# A nanobody against a Luteitalea phosphatase

A lone tryptophan marks one patch on the glucosyl-3-phosphoglycerate/mannosyl-3-phosphoglycerate phosphatase of Luteitalea, in company with prolines, glycines and aliphatic side chains. A nanobody directed at this patch was edited by a script, and each design was compared with the best so far, called the template. All structures and outcomes were computed rather than measured, so the effects on binding are predictions that no experiment has tested.

Target sequence: MRLIVTDLDGSLIDHDTYLADAARPALDAARAAGVPIVPCSSKTLAEMRRLVVQVDLVPAPLIVENGGALWFPADWPRLPPGTAALGDRSALLILGADVAWLRPRLDLVAAATGTSARGFSRMTDAEVAHRTGLTLDVAALARKRQFSEPFLCEGDEVPLRTLDDAARRVGARVTRGGRFFHLTGDTDKGVAVNVLRACCPPGVRLLGLGDAPNDISLLKAVDDPVIVPGVAGTLHPDLVAALPLASHASSTGPFGWNAAVLDWLVATEPQR

Starting nanobody: EVQLVESGGGLVQAGGSLRLSCVASGITSSLKYMAWYRQPPGNERDWVATIYSRNIRYADSVKGRFTVSRDNAKNTLYLQMNSLEPEDTATYYCWDVVRRIWGQGTLVTVSS

A model of the two together, with the target as the first chain:
Amino acid sequence: MRLIVTDLDGSLIDHDTYLADAARPALDAARAAGVPIVPCSSKTLAEMRRLVVQVDLVPAPLIVENGGALWFPADWPRLPPGTAALGDRSALLILGADVAWLRPRLDLVAAATGTSARGFSRMTDAEVAHRTGLTLDVAALARKRQFSEPFLCEGDEVPLRTLDDAARRVGARVTRGGRFFHLTGDTDKGVAVNVLRACCPPGVRLLGLGDAPNDISLLKAVDDPVIVPGVAGTLHPDLVAALPLASHASSTGPFGWNAAVLDWLVATEPQR
Amino acid sequence: EVQLVESGGGLVQAGGSLRLSCVASGITSSLKYMAWYRQPPGNERDWVATIYSRNIRYADSVKGRFTVSRDNAKNTLYLQMNSLEPEDTATYYCWDVVRRIWGQGTLVTVSS
Repeated sequence: MRLIVTDLDGSLIDHDTYLADAARPALDAARAAGVPIVPCSSKTLAEMRRLVVQVDLVPAPLIVENGGALWFPADWPRLPPGTAALGDRSALLILGADVAWLRPRLDLVAAATGTSARGFSRMTDAEVAHRTGLTLDVAALARKRQFSEPFLCEGDEVPLRTLDDAARRVGARVTRGGRFFHLTGDTDKGVAVNVLRACCPPGVRLLGLGDAPNDISLLKAVDDPVIVPGVAGTLHPDLVAALPLASHASSTGPFGWNAAVLDWLVATEPQR
Repeated sequence: EVQLVESGGGLVQAGGSLRLSCVASGITSSLKYMAWYRQPPGNERDWVATIYSRNIRYADSVKGRFTVSRDNAKNTLYLQMNSLEPEDTATYYCWDVVRRIWGQGTLVTVSS
């Protein structure tokens, strides 16, 4: 069995256009080979359900809110223990913390670091749309948080390590994916990948693709990690340092993603 | 070498209580994703409860009667079983989901 686990923004999804058109050949090749593609993102379940329809992905598990939960489509054959049925025959496994538990902890992190942190729970749909570049309707979906609280620090730049150290003291974590910091429970993308692998047949081969430091845990959890270059065409130095043996996509965004996936599908093709 | 060892099983009358322990040895990191399963005599293994971080879920048949807890300092998972019924008779196993490691099991017999 082969499985592809991928970050969305800056990997499968173009950073500037928010489109995946350049990746269509690899998406079609993965479909033809029967290789599921599992999106693994900071996005909400609501956002991801819309995006998988828009990109026309074959139904597969979704890793949502930076590993806050694993969602399984109807009739997925092997569910992890503790997975709960939803009303539409899909299922959800919670790995993170409820956003209601997280929101007061954002205030504690802000106080401990002397910063003015402002989360999605304190923004309107219009304000989220403006700050993210999303359309108003997609921003509304991005605000339907269950297991994470994206936030910005108003004022001077605050180091990620400073925020994360404060978060860990209150049982939470902070990661950065692009423009926003994300407060989550004690989970990450790699935790979710490891859980997904545990419910696959032994000997499953995982390709992983990502472009940002919050993908380090994802890329460490797969068999074949690929670093996708950022918009400047360079590899993020933290990813290179953390993953010295990872492959590198030749181009940024969905162009690099497409080529890396096509090469991997050929290289790992089952013999007759 | 990672091993899981269950203990605390035995014979108990209906309405009684037992506390099972699952001790992990040979690990270098915490027990993050653990489950309890049970296998009734002559039947398949059934899910009982799951714990991951703050998230605990129970099978409907044990909700309100069974409680899972964890002591990370001792690398030990617990199952407190109250108001036991004859239908709870089974060999109980702990399961490390990510490492894919079963314990040896501990037998619980509930007499009527």

Numbering runs sequentially along each chain, without an antibody scheme. Edits always refer to the nanobody.

## 1. T50Y and Y52S

In CDR2, T50 lay against target P81 and G82 and hydrogen-bonded to the G82 backbone, while Y52 touched target L95 and V191. Replacing both was expected to hurt binding severely. No reliable binding arrangement emerged. Crowding at 50 or lost nonpolar surface at 52 could have been responsible.

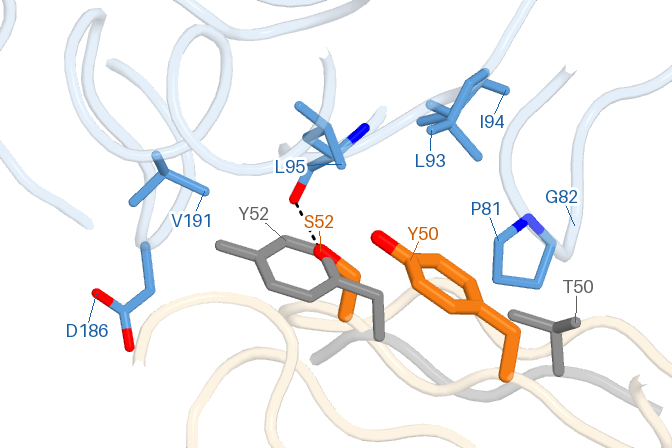
T50Y and Y52S near target P81, G82, L95 and V191, with old side chains gray, new ones orange and target residues blue. The close-ups each come from a single predicted structure, whose polar contacts are dashed; the text counts only contacts that most of the models share.

## 2. V97F

V97, in CDR3, rested on target P81. Phenylalanine here was expected to help, and this design became the template. The nanobody shifted, with F97 meeting V195 and A198 on a target helix, a nonpolar surface that probably suited the larger ring. Nanobody Y33 left target P81 and L93 and formed hydrogen bonds to the backbones of L95 and D186.

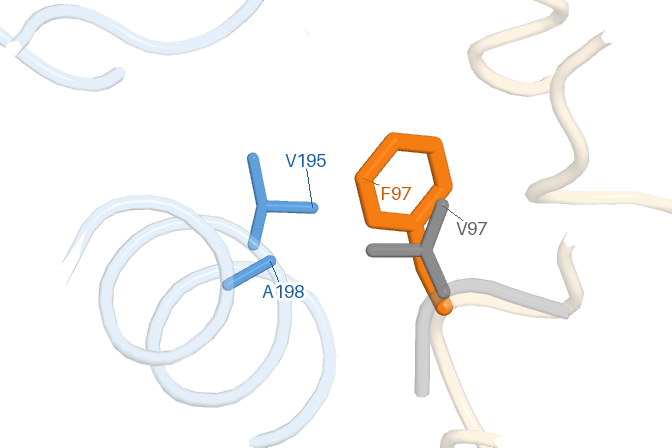
V97F beside target V195 and A198, with the old binder laid onto the new pose.

## 3. Y52R and S53Y

Nanobody Y52 now hydrogen-bonded to the target's P81 backbone and covered L93, L95 and V195. Its neighbor S53 only grazed target L95 and D186. Together, the edits were expected to hurt badly, and the model found no convincing placement. A charge among hydrophobic residues and added bulk at 53 were both plausible causes.

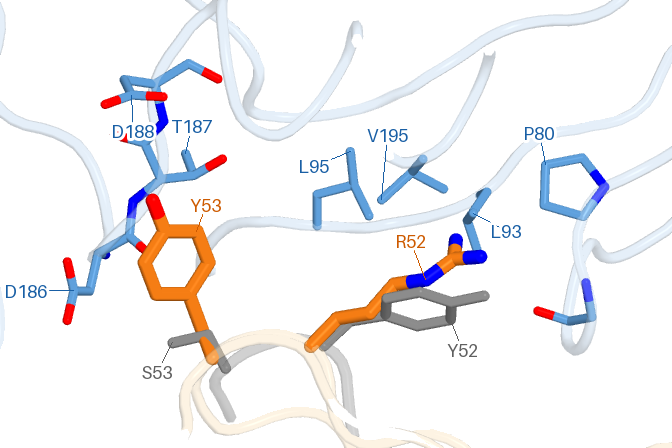
Y52R and S53Y near target P81, L95, D186 and V195, with the variant laid onto the earlier pose.

## 4. S53T

This edit added a methyl group to the serine at the fringe of target L95 and D186. Small as it was, it was expected to hurt greatly. Threonine made only glancing contacts, and nanobody N55 lost both its contact with target I94 and its hydrogen bond to the G96 backbone. The branched side chain may have disturbed the CDR2 turn.

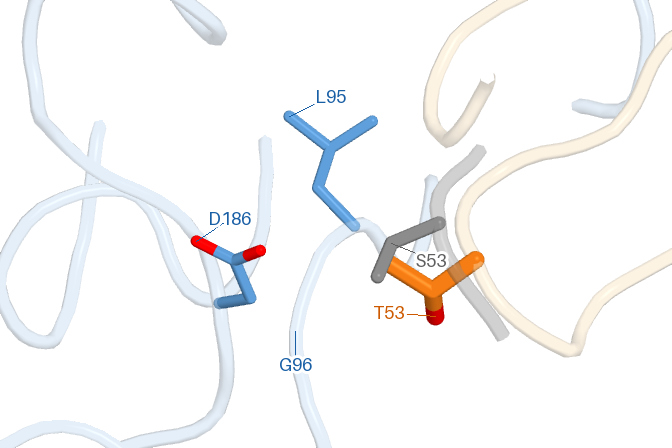
S53T beside target L95, G96 and D186.

## 5. R57K and F97E

R57, in CDR2, leaned on target G82, and F97 covered target V195 and A198. The expectation for this pair was a heavy loss of binding, with no dependable pose. Lysine preserved the charge at 57, so glutamate facing a nonpolar surface was the likelier culprit, although neither edit was tried alone.

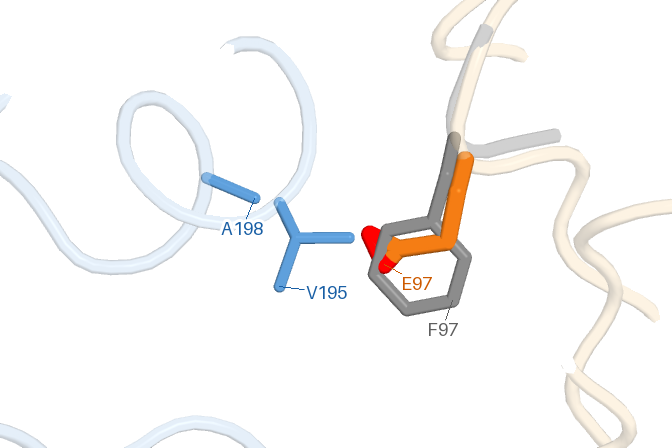
F97E with target V195 and A198.

## 6. R54F and V98L

R54, in CDR2, lay on target W101, while V98, in CDR3, scarcely reached target N194. The two edits were expected to help, and both entered the template. F54 met target W101 and A97, and L98 reached V191, although nanobody Y33 lost its bond to the D186 backbone. Each edit supplied nonpolar contact, so the credit could not be assigned to either.

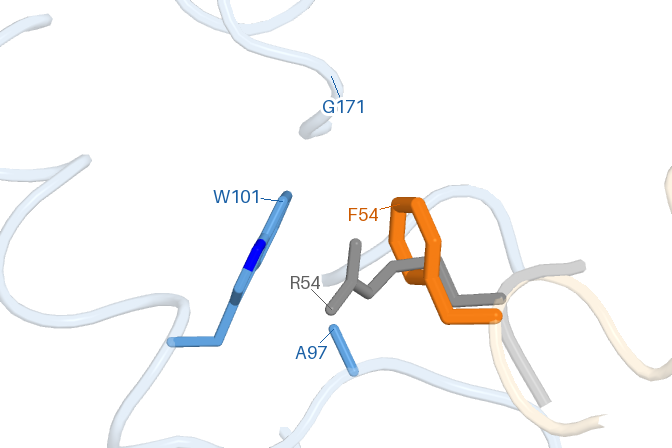
R54F near target A97, W101 and G171.

## 7. F97V

The next design restored valine where F97 contacted target V195 and A198. This reversal was expected to hurt substantially. The nanobody shifted again, bringing V97 and Y33 back onto target P81, while Y33 lost its bond to the L95 backbone and Y52 its bond to the P81 backbone. The ring at 97 apparently helped position the whole interface.

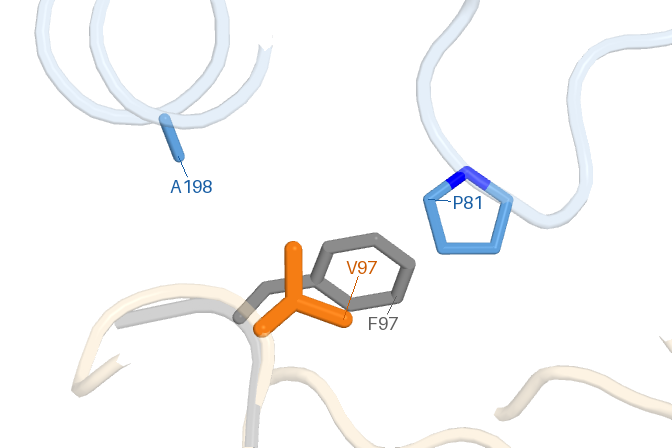
F97V near target P81 and A198, with the old binder laid onto the new pose.

## 8. R100H

R100, in CDR3, hydrogen-bonded to target N194 and lay against R197, close to its like charge. Histidine was expected to make little difference, and the template kept arginine. H100 retained the hydrogen bond and touched target N194, R197 and A198. Either side chain seemed adequate, and easing the charge repulsion brought no evident benefit.

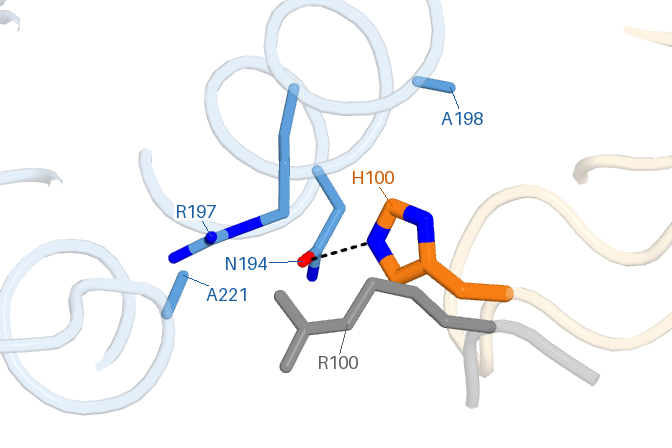
R100H beside target N194, R197 and A198.

## 9. Y52L and W95K

Y52 bridged the target's P81 backbone and its L93, L95 and V195 side chains, whereas nanobody W95, in CDR3, only brushed target A198. Changing both was expected to hurt considerably. L52 hardly reached target L93, I94 and L95, K95 made no lasting contact, and nanobody N55 lost its bond to target G96. Leucine may have been too short, and removing the tryptophan may also have unsettled the nanobody itself.

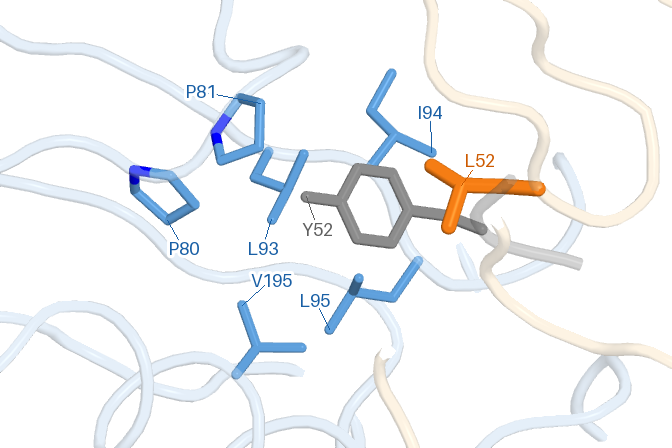
Y52L among target P81, L93, I94, L95 and V195.

## 10. T50A

By this stage, nanobody T50 touched only target P81. Trimming it to alanine was expected to help, and the edit was carried forward. A50 kept that contact, F97 now reached P81 too, and Y33 regained its bond to the target's D186 backbone. The smaller side chain probably let the proline settle more closely against the nanobody.

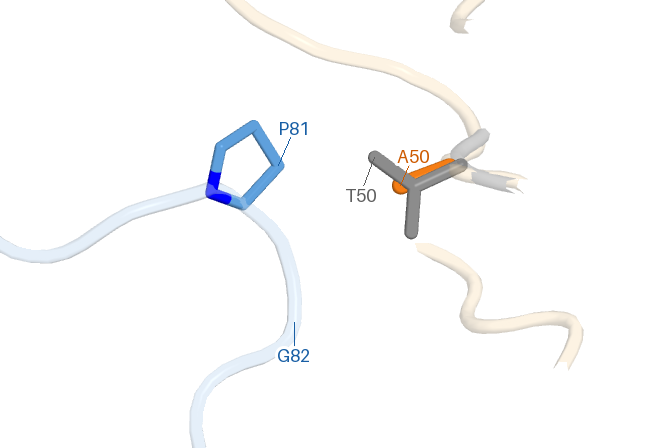
T50A beside target P81 and G82.

## 11. Y52M and R100Y

These edits replaced the tyrosine spanning target P81, L93, L95 and V195 and the arginine touching target N194 and R197. A large penalty was expected. M52 contacted only target L93 and L95, while Y100 lay on R197 and A198. Both positions had lost their hydrogen bonds, which nonpolar contact apparently did not offset.

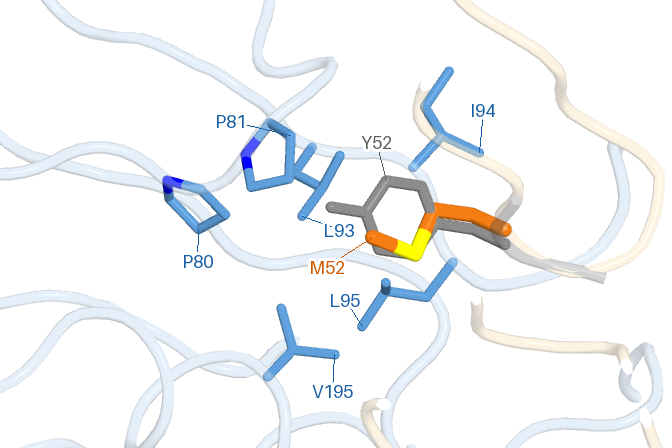
Y52M near target P81, L93, L95 and V195.

## 12. F97V and L98V

F97 now covered target P81, V195 and A198, and L98 touched target V191. Returning both to valine was expected to hurt sharply. V97 instead touched target N194, and the backbone of V98 hydrogen-bonded to the same residue. That bond seemed a poor exchange for the hydrophobic contacts, consistent with the earlier reversal at 97.

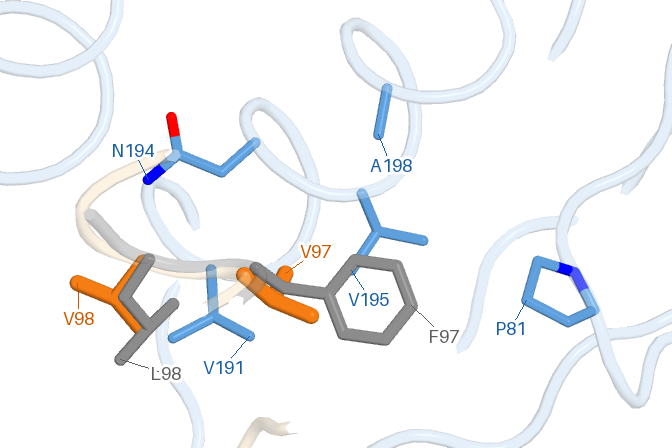
F97V and L98V near target P81, V191, N194, V195 and A198.

## 13. Y52M

Methionine alone replaced the tyrosine that bonded to target P81 and lay on L93, L95 and V195. It was expected to hurt, though less than when paired with R100Y. M52 kept those aliphatic partners but lacked the hydrogen bond, suggesting that the tyrosine's hydroxyl, and perhaps its rigid ring, mattered. The comparison also implied that R100Y had added to the loss in design 11.

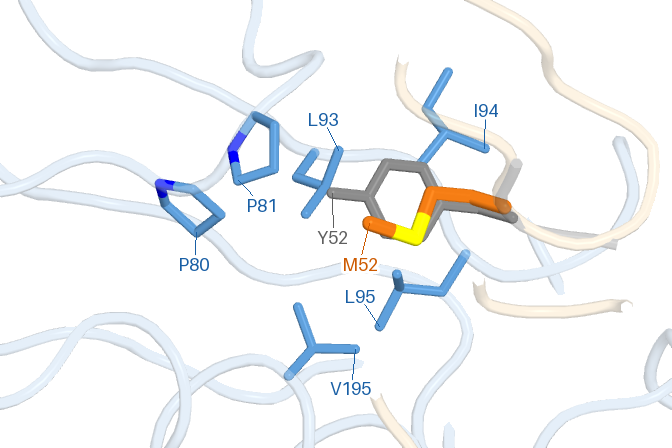
Y52M among target P81, L93, L95 and V195.

## 14. F54L

Nanobody F54 rested on target W101. With leucine, binding was expected to stay about the same, so phenylalanine remained. L54 also lay against the tryptophan, which suggested that this contact did not require an aromatic ring.

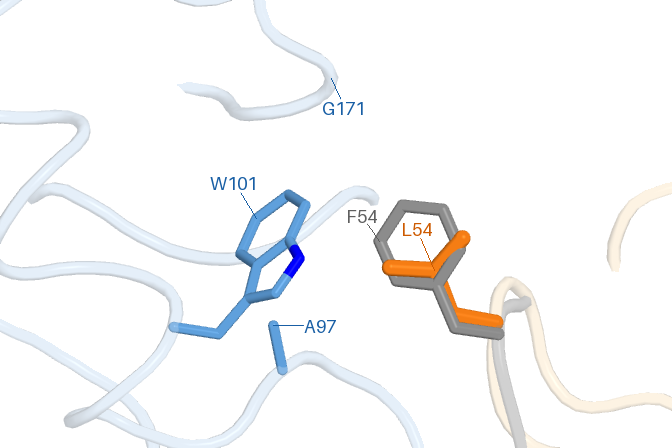
F54L near target A97, W101 and G171.

## 15. S53G and R100N

S53 skimmed target L95 and D186, and R100 engaged target N194 and R197. Shortening both was expected to hurt markedly. G53 had no steady contact, and N100 just grazed target A198. Nanobody Y33 also lost its hold on target L95, and K32 some of its contact with D186. A looser CDR2 turn, the missing bond to N194, or both could have contributed.

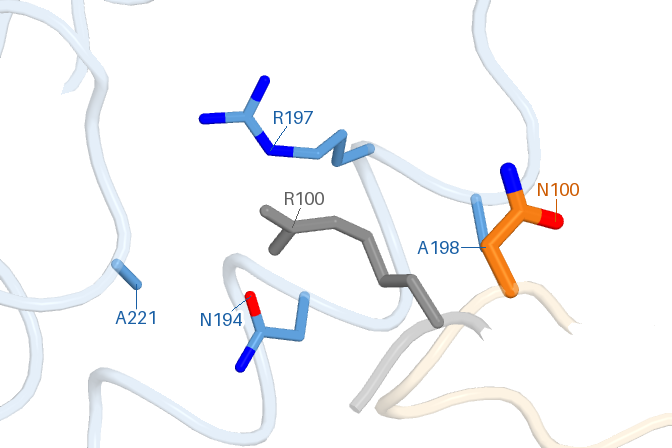
R100N near target N194, R197 and A198.

## What this target wants

Design 10 was the best overall. It carried T50A, R54F, V97F and V98L, and was predicted to bind far better than the starting nanobody, through a confidently modeled interface.

Final nanobody: EVQLVESGGGLVQAGGSLRLSCVASGITSSLKYMAWYRQPPGNERDWVAAIYSFNIRYADSVKGRFTVSRDNAKNTLYLQMNSLEPEDTATYYCWDFLRRIWGQGTLVTVSS

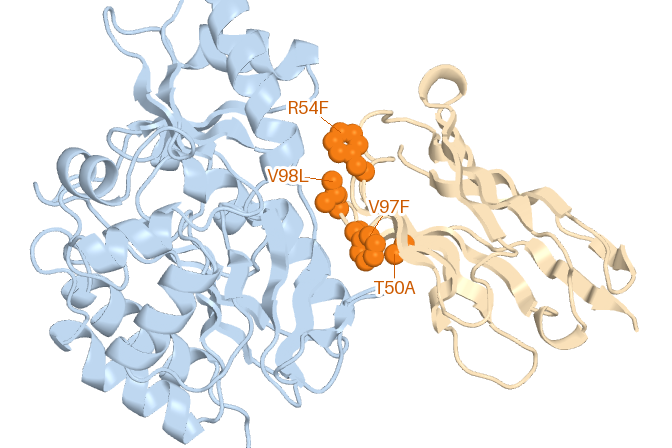
The final complex, with the target pale blue, the nanobody pale orange and side chains that differ from the start as orange spheres.

The predictions favored phenylalanine at nanobody position 97, across target P81, V195 and A198, and a small alanine at 50 beside P81. At 52 they favored tyrosine, which combined hydrophobic contact with a hydrogen bond to the target backbone. Phenylalanine or leucine served at 54 against target W101, and leucine at 98 reached target V191, although its separate contribution was unresolved. Position 100 accepted arginine or histidine, both able to hydrogen-bond to target N194.

The unedited nanobody residues K32, Y33 and N55 supplied a salt bridge to target D186 and hydrogen bonds to the L95, D186 and G96 backbones, while W47 and R57 lay against the P81–G82 loop.

The predictions argued against shrinking 97, replacing Y52, or altering S53 despite its slight contact. Designs that put bulk at 50 or charge at 52 or 97 also fared poorly, though each carried a second edit.